Side-chain changes in a minibinder directed at a predicted bacterial ester cyclase

A histidine, the very last residue of the target sequence, marked one edge of the site examined here. The target was a bacterial protein predicted to be an ester cyclase, and the binder was a helical miniprotein of 66 residues.

Target sequence: MSEFISPDDTRYDERARALVRIGREAIAVADDEKLDAYFADDFVFHGPDGDMTYPQLKSFFAAMRAAFEGFSCERRTIVSEGDHIASHTSMSGRFTAPFEASPIGTIAPTGKPMRLELINIFRYHENGQLAEEWVQYDNVGFLRQLGVDLTKAH

Starting binder: SERLRIYRSLSPDDQEFVRNIYEAHGAWARKFSPLGDSEEDQEAIREAAFRKAMDLLRYRRILLNQ

The two are predicted to dock like this:
Amino acid sequence: MSEFISPDDTRYDERARALVRIGREAIAVADDEKLDAYFADDFVFHGPDGDMTYPQLKSFFAAMRAAFEGFSCERRTIVSEGDHIASHTSMSGRFTAPFEASPIGTIAPTGKPMRLELINIFRYHENGQLAEEWVQYDNVGFLRQLGVDLTKAH
Amino acid sequence: SERLRIYRSLSPDDQEFVRNIYEAHGAWARKFSPLGDSEEDQEAIREAAFRKAMDLLRYRRILLNQ
């Protein structure tokens, strides 16, 4: 599996390096000032469970930080073309408190590591703010990592 | 509707599984969906919740060899 991209790696342009920084400095740890500057007012998130606005996505990140001790957001691959970036993102942490933002209801912590590997596509406005994002990952695999047993009644 | 017809064709155990996911996803959408109170938006929420429940039911059946 690829190593994490450094925000200082000059093989990548400034937009790609800023993407690495926002993950480390405003998603993994709470920094609403940096997040608010990065995301456009008209931002739309297209996720596997439906669309979210920026305030809703910000709340989703907060739920991740609350549930996963040592929550981390890193990039393994970045490919840029025009106003788009495609990225392989790795989110991880230890599942130590309830996960409240689950699309199937609150999930109780297991104390075990969680590692979510996902693909993003990002589209930027001319002013450099993030306008749109698409995300896909193995939904069932994520639930299984969180301890959800689909063979049991819910 | 088509969703109700499909739901009624399921076993009682499968109905319970689908219902629980459907309700949980609907509750999730109230917090994390930009869709509002219009009938069109509410129908979109119901469709998404049902699709999620049926997708997970399909996976559950594979795990149980059904």

The site comprised the target's tail (L150 to H154), loops around D49 and P103, and helical segments around F60 and L143. The binder approached it with its second and third helices and the loop between them. All structures, and all gains or losses in binding, were computed rather than measured. Each trial introduced two mutations into the template, meaning the best design up to that point, and they were carried forward only if the variant ranked higher.

1. N20I/I21H altered neighbouring positions in the binder's second helix. N20 had rested against the target's H154 and hydrogen-bonded to its backbone, while I21 had lain against the target's I104. The predicted effect was negative. Both new residues kept these partners, but isoleucine could not supply the hydrogen bond, and histidine was probably a poorer match for the aliphatic I104. The binder's H25 also lost its bond to the backbone of the target's P103.

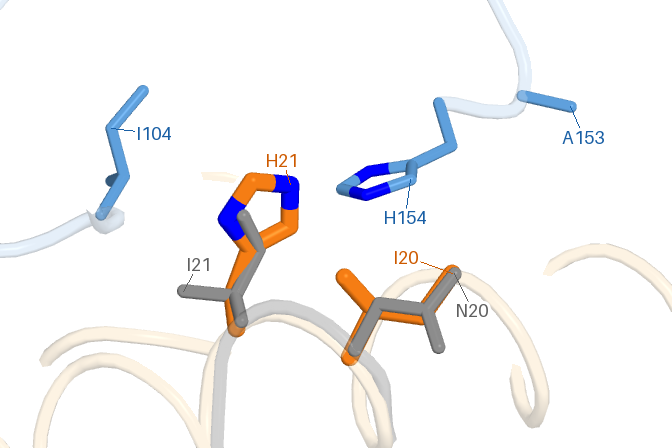
N20I/I21H beside the target's I104, A153 and H154, with old side chains in gray, new ones in orange and target residues in blue, as in all close-ups. Only one of the repeated predictions is pictured each time, with dashes for its possible hydrogen bonds; only those that persist from model to model count as bonds in the text.

2. N20S/K31R again replaced the asparagine bonded to the target's H154, along with a lysine that had only grazed the target's Q56. Predicted binding was essentially unchanged, and the starting design remained the template. S20 still formed a hydrogen bond with H154, and R31 reached the backbone of the target's E100. A small polar residue thus appeared adequate at position 20, although the two mutations could have offset each other.

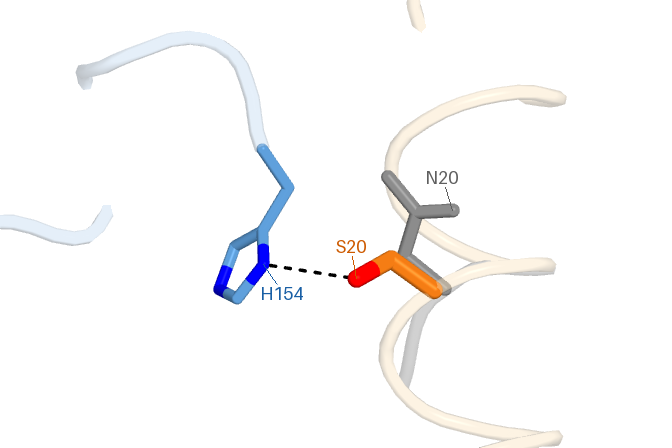
N20S next to the target's H154.

3. W28Y/P34L changed a tryptophan that had contacted the target's D49, S102 and P103 and bonded to the backbone of A101, and a loop proline that had touched the target's D51. The variant was expected to enhance affinity and became the template. Y28 lay against the same residues as the tryptophan, though without its hydrogen bond. L34 spread along the target's D51, M52 and T53 and made a backbone-to-backbone hydrogen bond with D51, which proline, lacking an amide hydrogen, cannot donate. Either the smaller ring or the new loop contacts could have accounted for the gain.

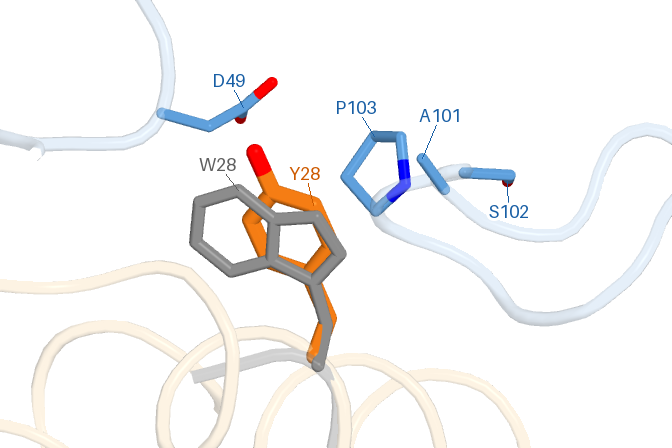
W28Y among the target's D49, A101, S102 and P103.

4. H25S/R60N shortened two polar side chains. H25, in the second helix, had touched the target's D49 and bonded to the backbone of P103; R60, in the third, had lain along the target's tail, bonding to the backbone of L150, T151 and K152. The variant ranked far lower, and no reliable complex was predicted. The shorter residues presumably could not reach these backbone groups, weakening two separate parts of the interface at once.

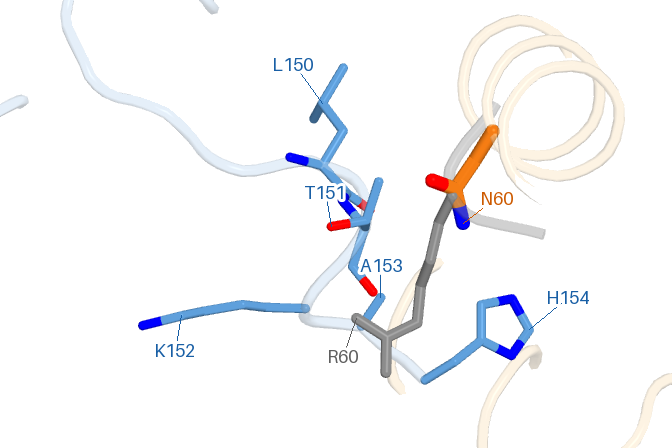
R60N alongside the target's tail, L150 to H154.

5. F17L/A24L placed leucine at two positions in the second helix, where F17 had contacted the target's L150 and H154, and A24 the target's I104. A large reduction in affinity was expected, and the binder could not be placed with confidence. Leucine may have been too small to replace the ring at 17, too large for the space at 24, or both.

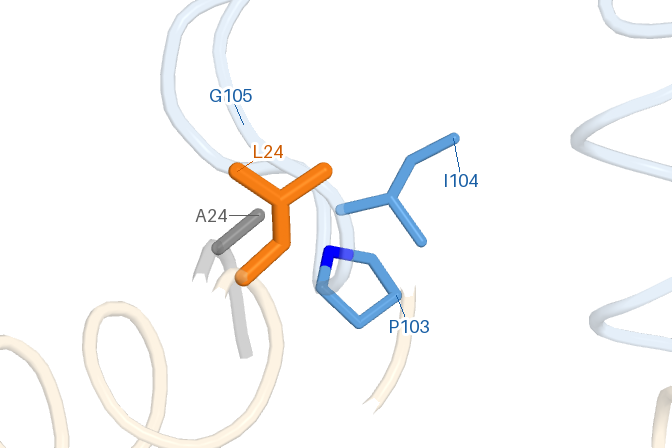
A24L facing the target's P103, I104 and G105.

6. In A24Y/Y28Q, the residues replaced were the alanine against the target's I104 and the tyrosine lying between the target's D49 and its A101 to P103 loop. The predicted effect was strongly negative, again without a dependable binding geometry. A ring at 24 may have crowded that loop, while the flexible, polar glutamine at 28 would have offered it little flat surface.

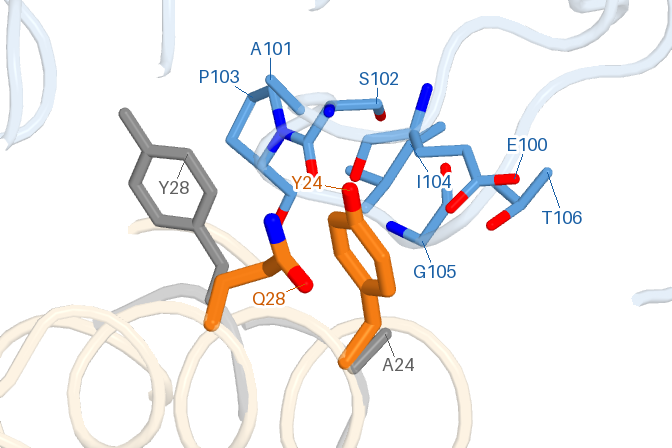
A24Y/Y28Q, superimposed on the template's pose, with the target's E100 to T106.

7. F17V/S33N exchanged the phenylalanine beside the target's L150 and H154, and a loop serine whose backbone had bonded to the target's Q56. This design ranked far below the template and yielded no credible docked structure. As with leucine earlier, losing the ring at 17 may have left the tail poorly covered, but the asparagine could equally have disturbed the binder's loop.

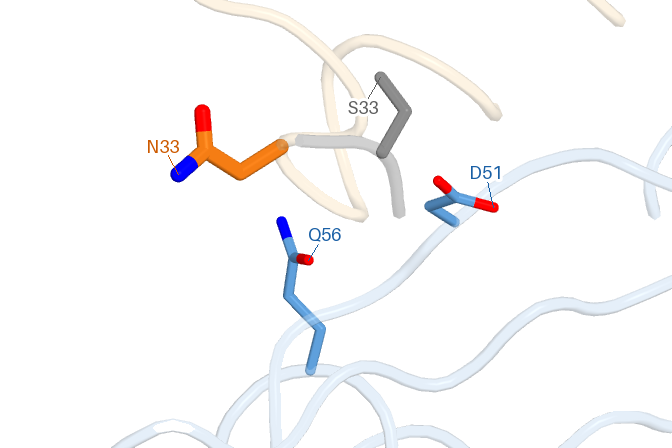
S33N, overlaid on the template's pose, near the target's D51 and Q56.

8. H25K/R60H returned to the histidine bonded to the target's P103 backbone and the arginine bonded along its tail. The pair was expected to reduce affinity sharply, and the position of the binder was left uncertain. Although both new residues can donate hydrogen bonds, lysine lacks a ring and histidine lacks arginine's reach, so shape probably mattered as well as polarity.

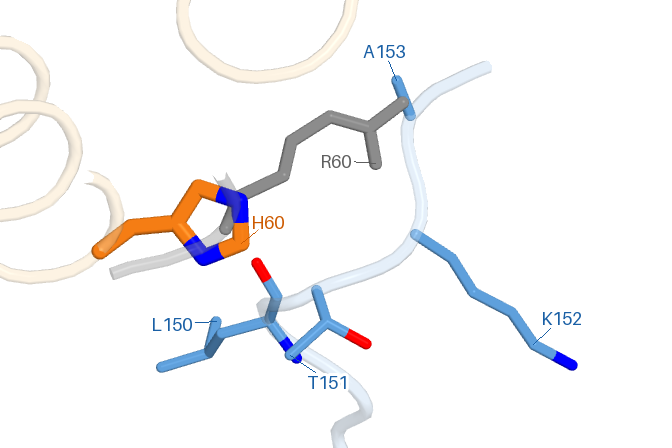
R60H with the target's L150, T151, K152 and A153.

9. A29L/L34P enlarged an alanine that had made no consistent target contact and restored proline in place of the leucine lying along the target's D51, M52 and T53. The predicted effect was strongly positive, and the variant became the template. L29 merely brushed the target's D49, and P34 touched only D51, so the contacts did not explain the gain. Proline may have stiffened the loop, and leucine may have supported the end of the helix. Of the mutations from trial 3, only W28Y now remained.

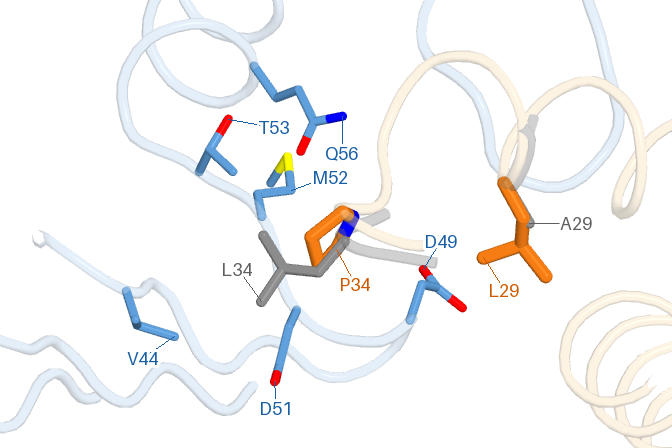
A29L/L34P with the target's V44, D49, D51, M52, T53 and Q56.

10. N20F/S33N replaced an asparagine that, in this template, had only lightly touched the target's H154, and the serine whose backbone had bonded to the target's Q56. The variant ranked much lower. F20 rested on H154, while N33 bonded to the backbone of the target's D51 instead of Q56. The binder's F32 lost contact with the target's M52 and F60, suggesting that a shift in the loop had cost more hydrophobic packing than the new bond repaid.

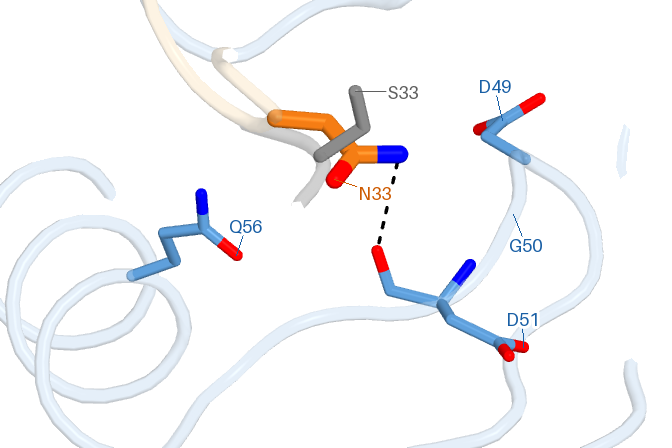
S33N near the target's D49, G50, D51 and Q56.

11. E16S/K31V removed two charges from the second helix. E16 had lacked a regular partner on the target, and K31 had bonded to the target's Q56 through its backbone. Affinity was expected to fall. S16 likewise made no steady contact and V31 kept the backbone bond, but the binder's H25 parted from the target's D49, and its K52 from the target's P103. The cause was probably indirect, since serine and valine both favor helices less than the residues they replaced.

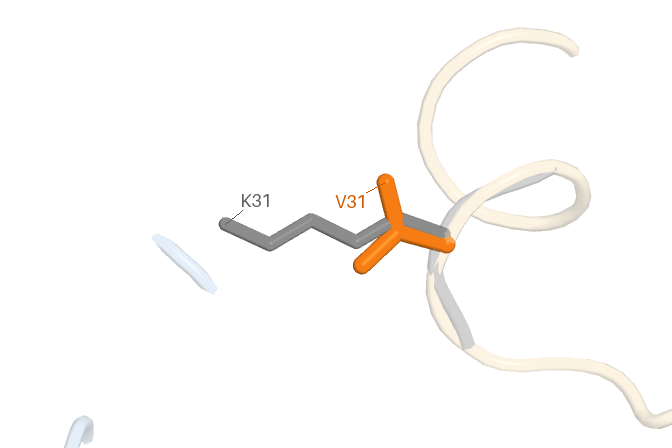
K31V, with no target residue near enough to be drawn.

12. H25Y/F32S altered the histidine between the target's D49 and P103, and the loop phenylalanine nestled among the target's M52, S59, F60 and A101. The predicted effect was markedly negative. Y25 touched P103 without bonding to its backbone, and S32 only skimmed the target's P55, Q56 and S59. The binder's Y28 also came away from the target's D49, S102 and P103. Removing a hydrophobic anchor and a hydrogen bond together had probably let this end of the helix slip.

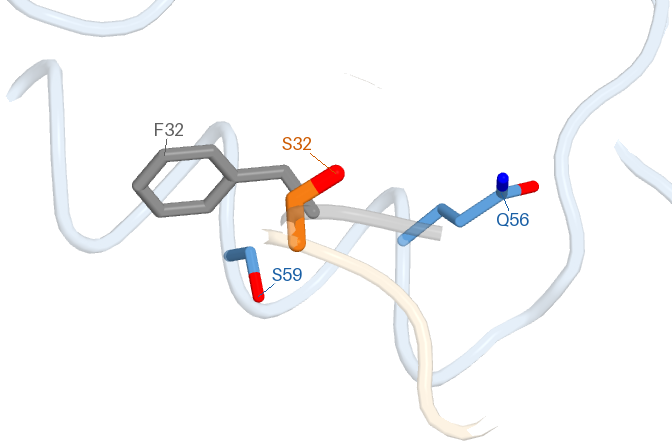
F32S by the target's Q56 and S59, with the previous binder laid onto the new pose.

13. L29K/L63D put charged residues in place of two leucines, one at the fringe of the target's D49 and the other, in the third helix, against the target's T151. The variant ranked higher and was adopted as the template. K29 hydrogen-bonded to the backbone of D49, and D63 formed a salt bridge with the target's R144. The binder's E16 and L56 also gained contact with the target's A153 and L143, respectively. Each new charge lay near an opposite one on the target, a plausible source of the gain, though neither mutation was tested alone.

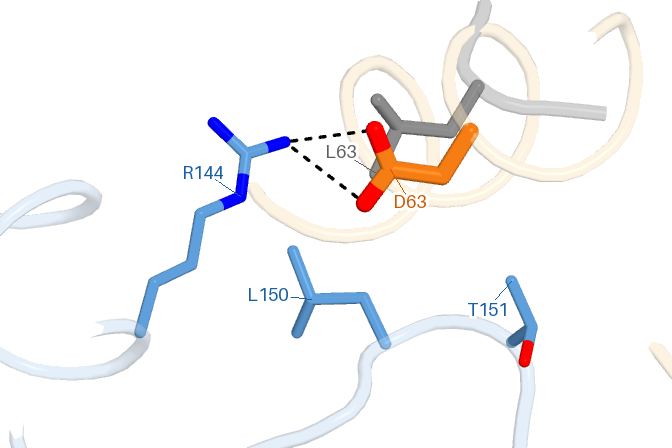
L63D with the target's R144, L150 and T151.

14. N20Y/R60T changed two residues that had bonded to the backbone of the target's tail, N20 at H154 and R60 at L150 and T151. A steep loss of affinity was predicted. Y20 and T60 still touched H154 and L150, respectively, but the hydrogen bonds were gone, and the binder's E16, F17 and L56 lost contacts with the target. Packing alone seemed insufficient to hold the tail.

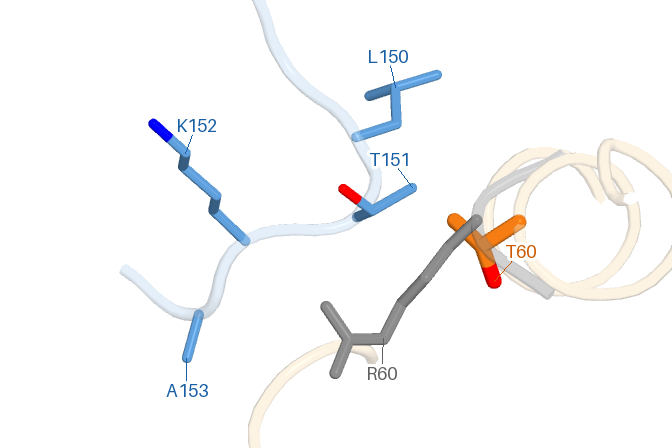
R60T beside the target's L150 to A153.

15. K52H/L56Y modified the third helix, where K52 had formed a salt bridge with the target's D49 and touched P103, and L56 had contacted the target's L143. The design ranked below the template. H52 kept P103 but not the salt bridge. Y56 reached the target's I104 and L150 as well as L143, while the binder's F17 lost L150. The larger ring may simply have displaced a neighbour, leaving the lost charge pair uncompensated.

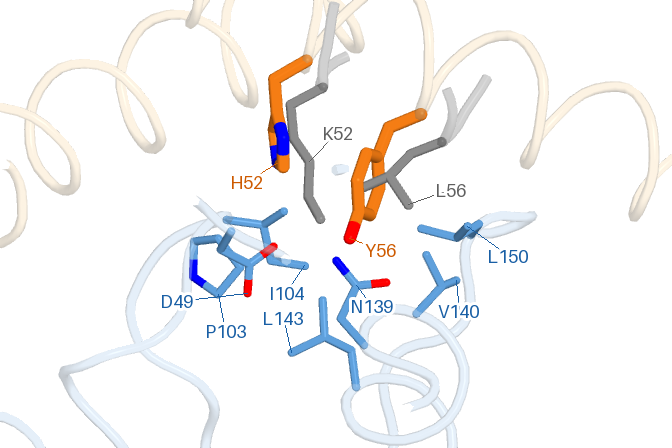
K52H/L56Y with the target's D49, P103, I104, N139, V140, L143 and L150.

16. A24H/H25K substituted the alanine facing the target's I104 and the adjacent histidine, which had touched the target's D49 and P103 and bonded to the backbone of the latter. The predicted effect was severely negative, with no trustworthy arrangement of the two chains. This agreed with every earlier variant that enlarged position 24 or replaced H25, suggesting a close fit against this loop of the target.

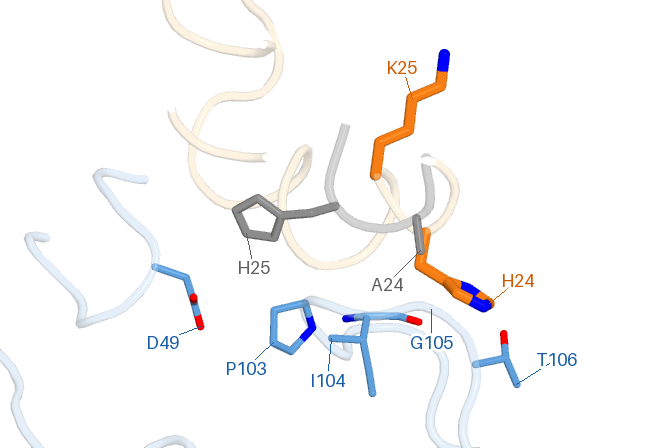
A24H/H25K, placed on the template's pose, with the target's D49 and P103 to T106.

The best design overall came from trial 13 and differed from the start by W28Y/A29K/L63D. It ranked far above the starting binder, and its interface was predicted with confidence.

Final binder: SERLRIYRSLSPDDQEFVRNIYEAHGAYKRKFSPLGDSEEDQEAIREAAFRKAMDLLRYRRIDLNQ

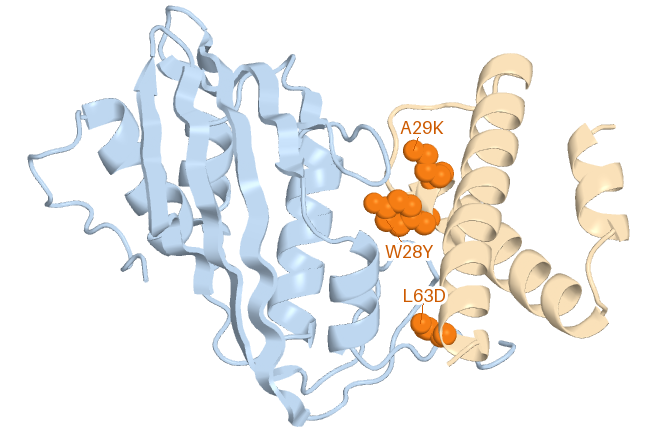
The whole final complex, with the target in pale blue, the binder in pale orange and the side chains that differ from the start as orange spheres.

Because mutations were always paired, the preferences of single positions remained inferences. Against the target's loop from A101 to I104, the predictions favored a binder with aliphatic I21, small A24, hydrogen-bonding H25 and aromatic Y28. They favored F32 in the hydrophobic patch at the target's M52 and F60, followed in the binder's loop by S33 and P34. The target's tail was best served by a ring at 17, a small polar residue at 20 and the long, backbone-binding R60, with L56 nearby on the target's L143. Complementary charges completed the preferred interface: the binder's K29 and K52 near the target's D49, and its D63 opposite the target's R144. On these predictions, the changes to avoid were added bulk at 24, large or hydrophobic residues at 20, asparagine at 33, loss of the rings at 17, 28 or 32, and replacement of H25, K52 or R60.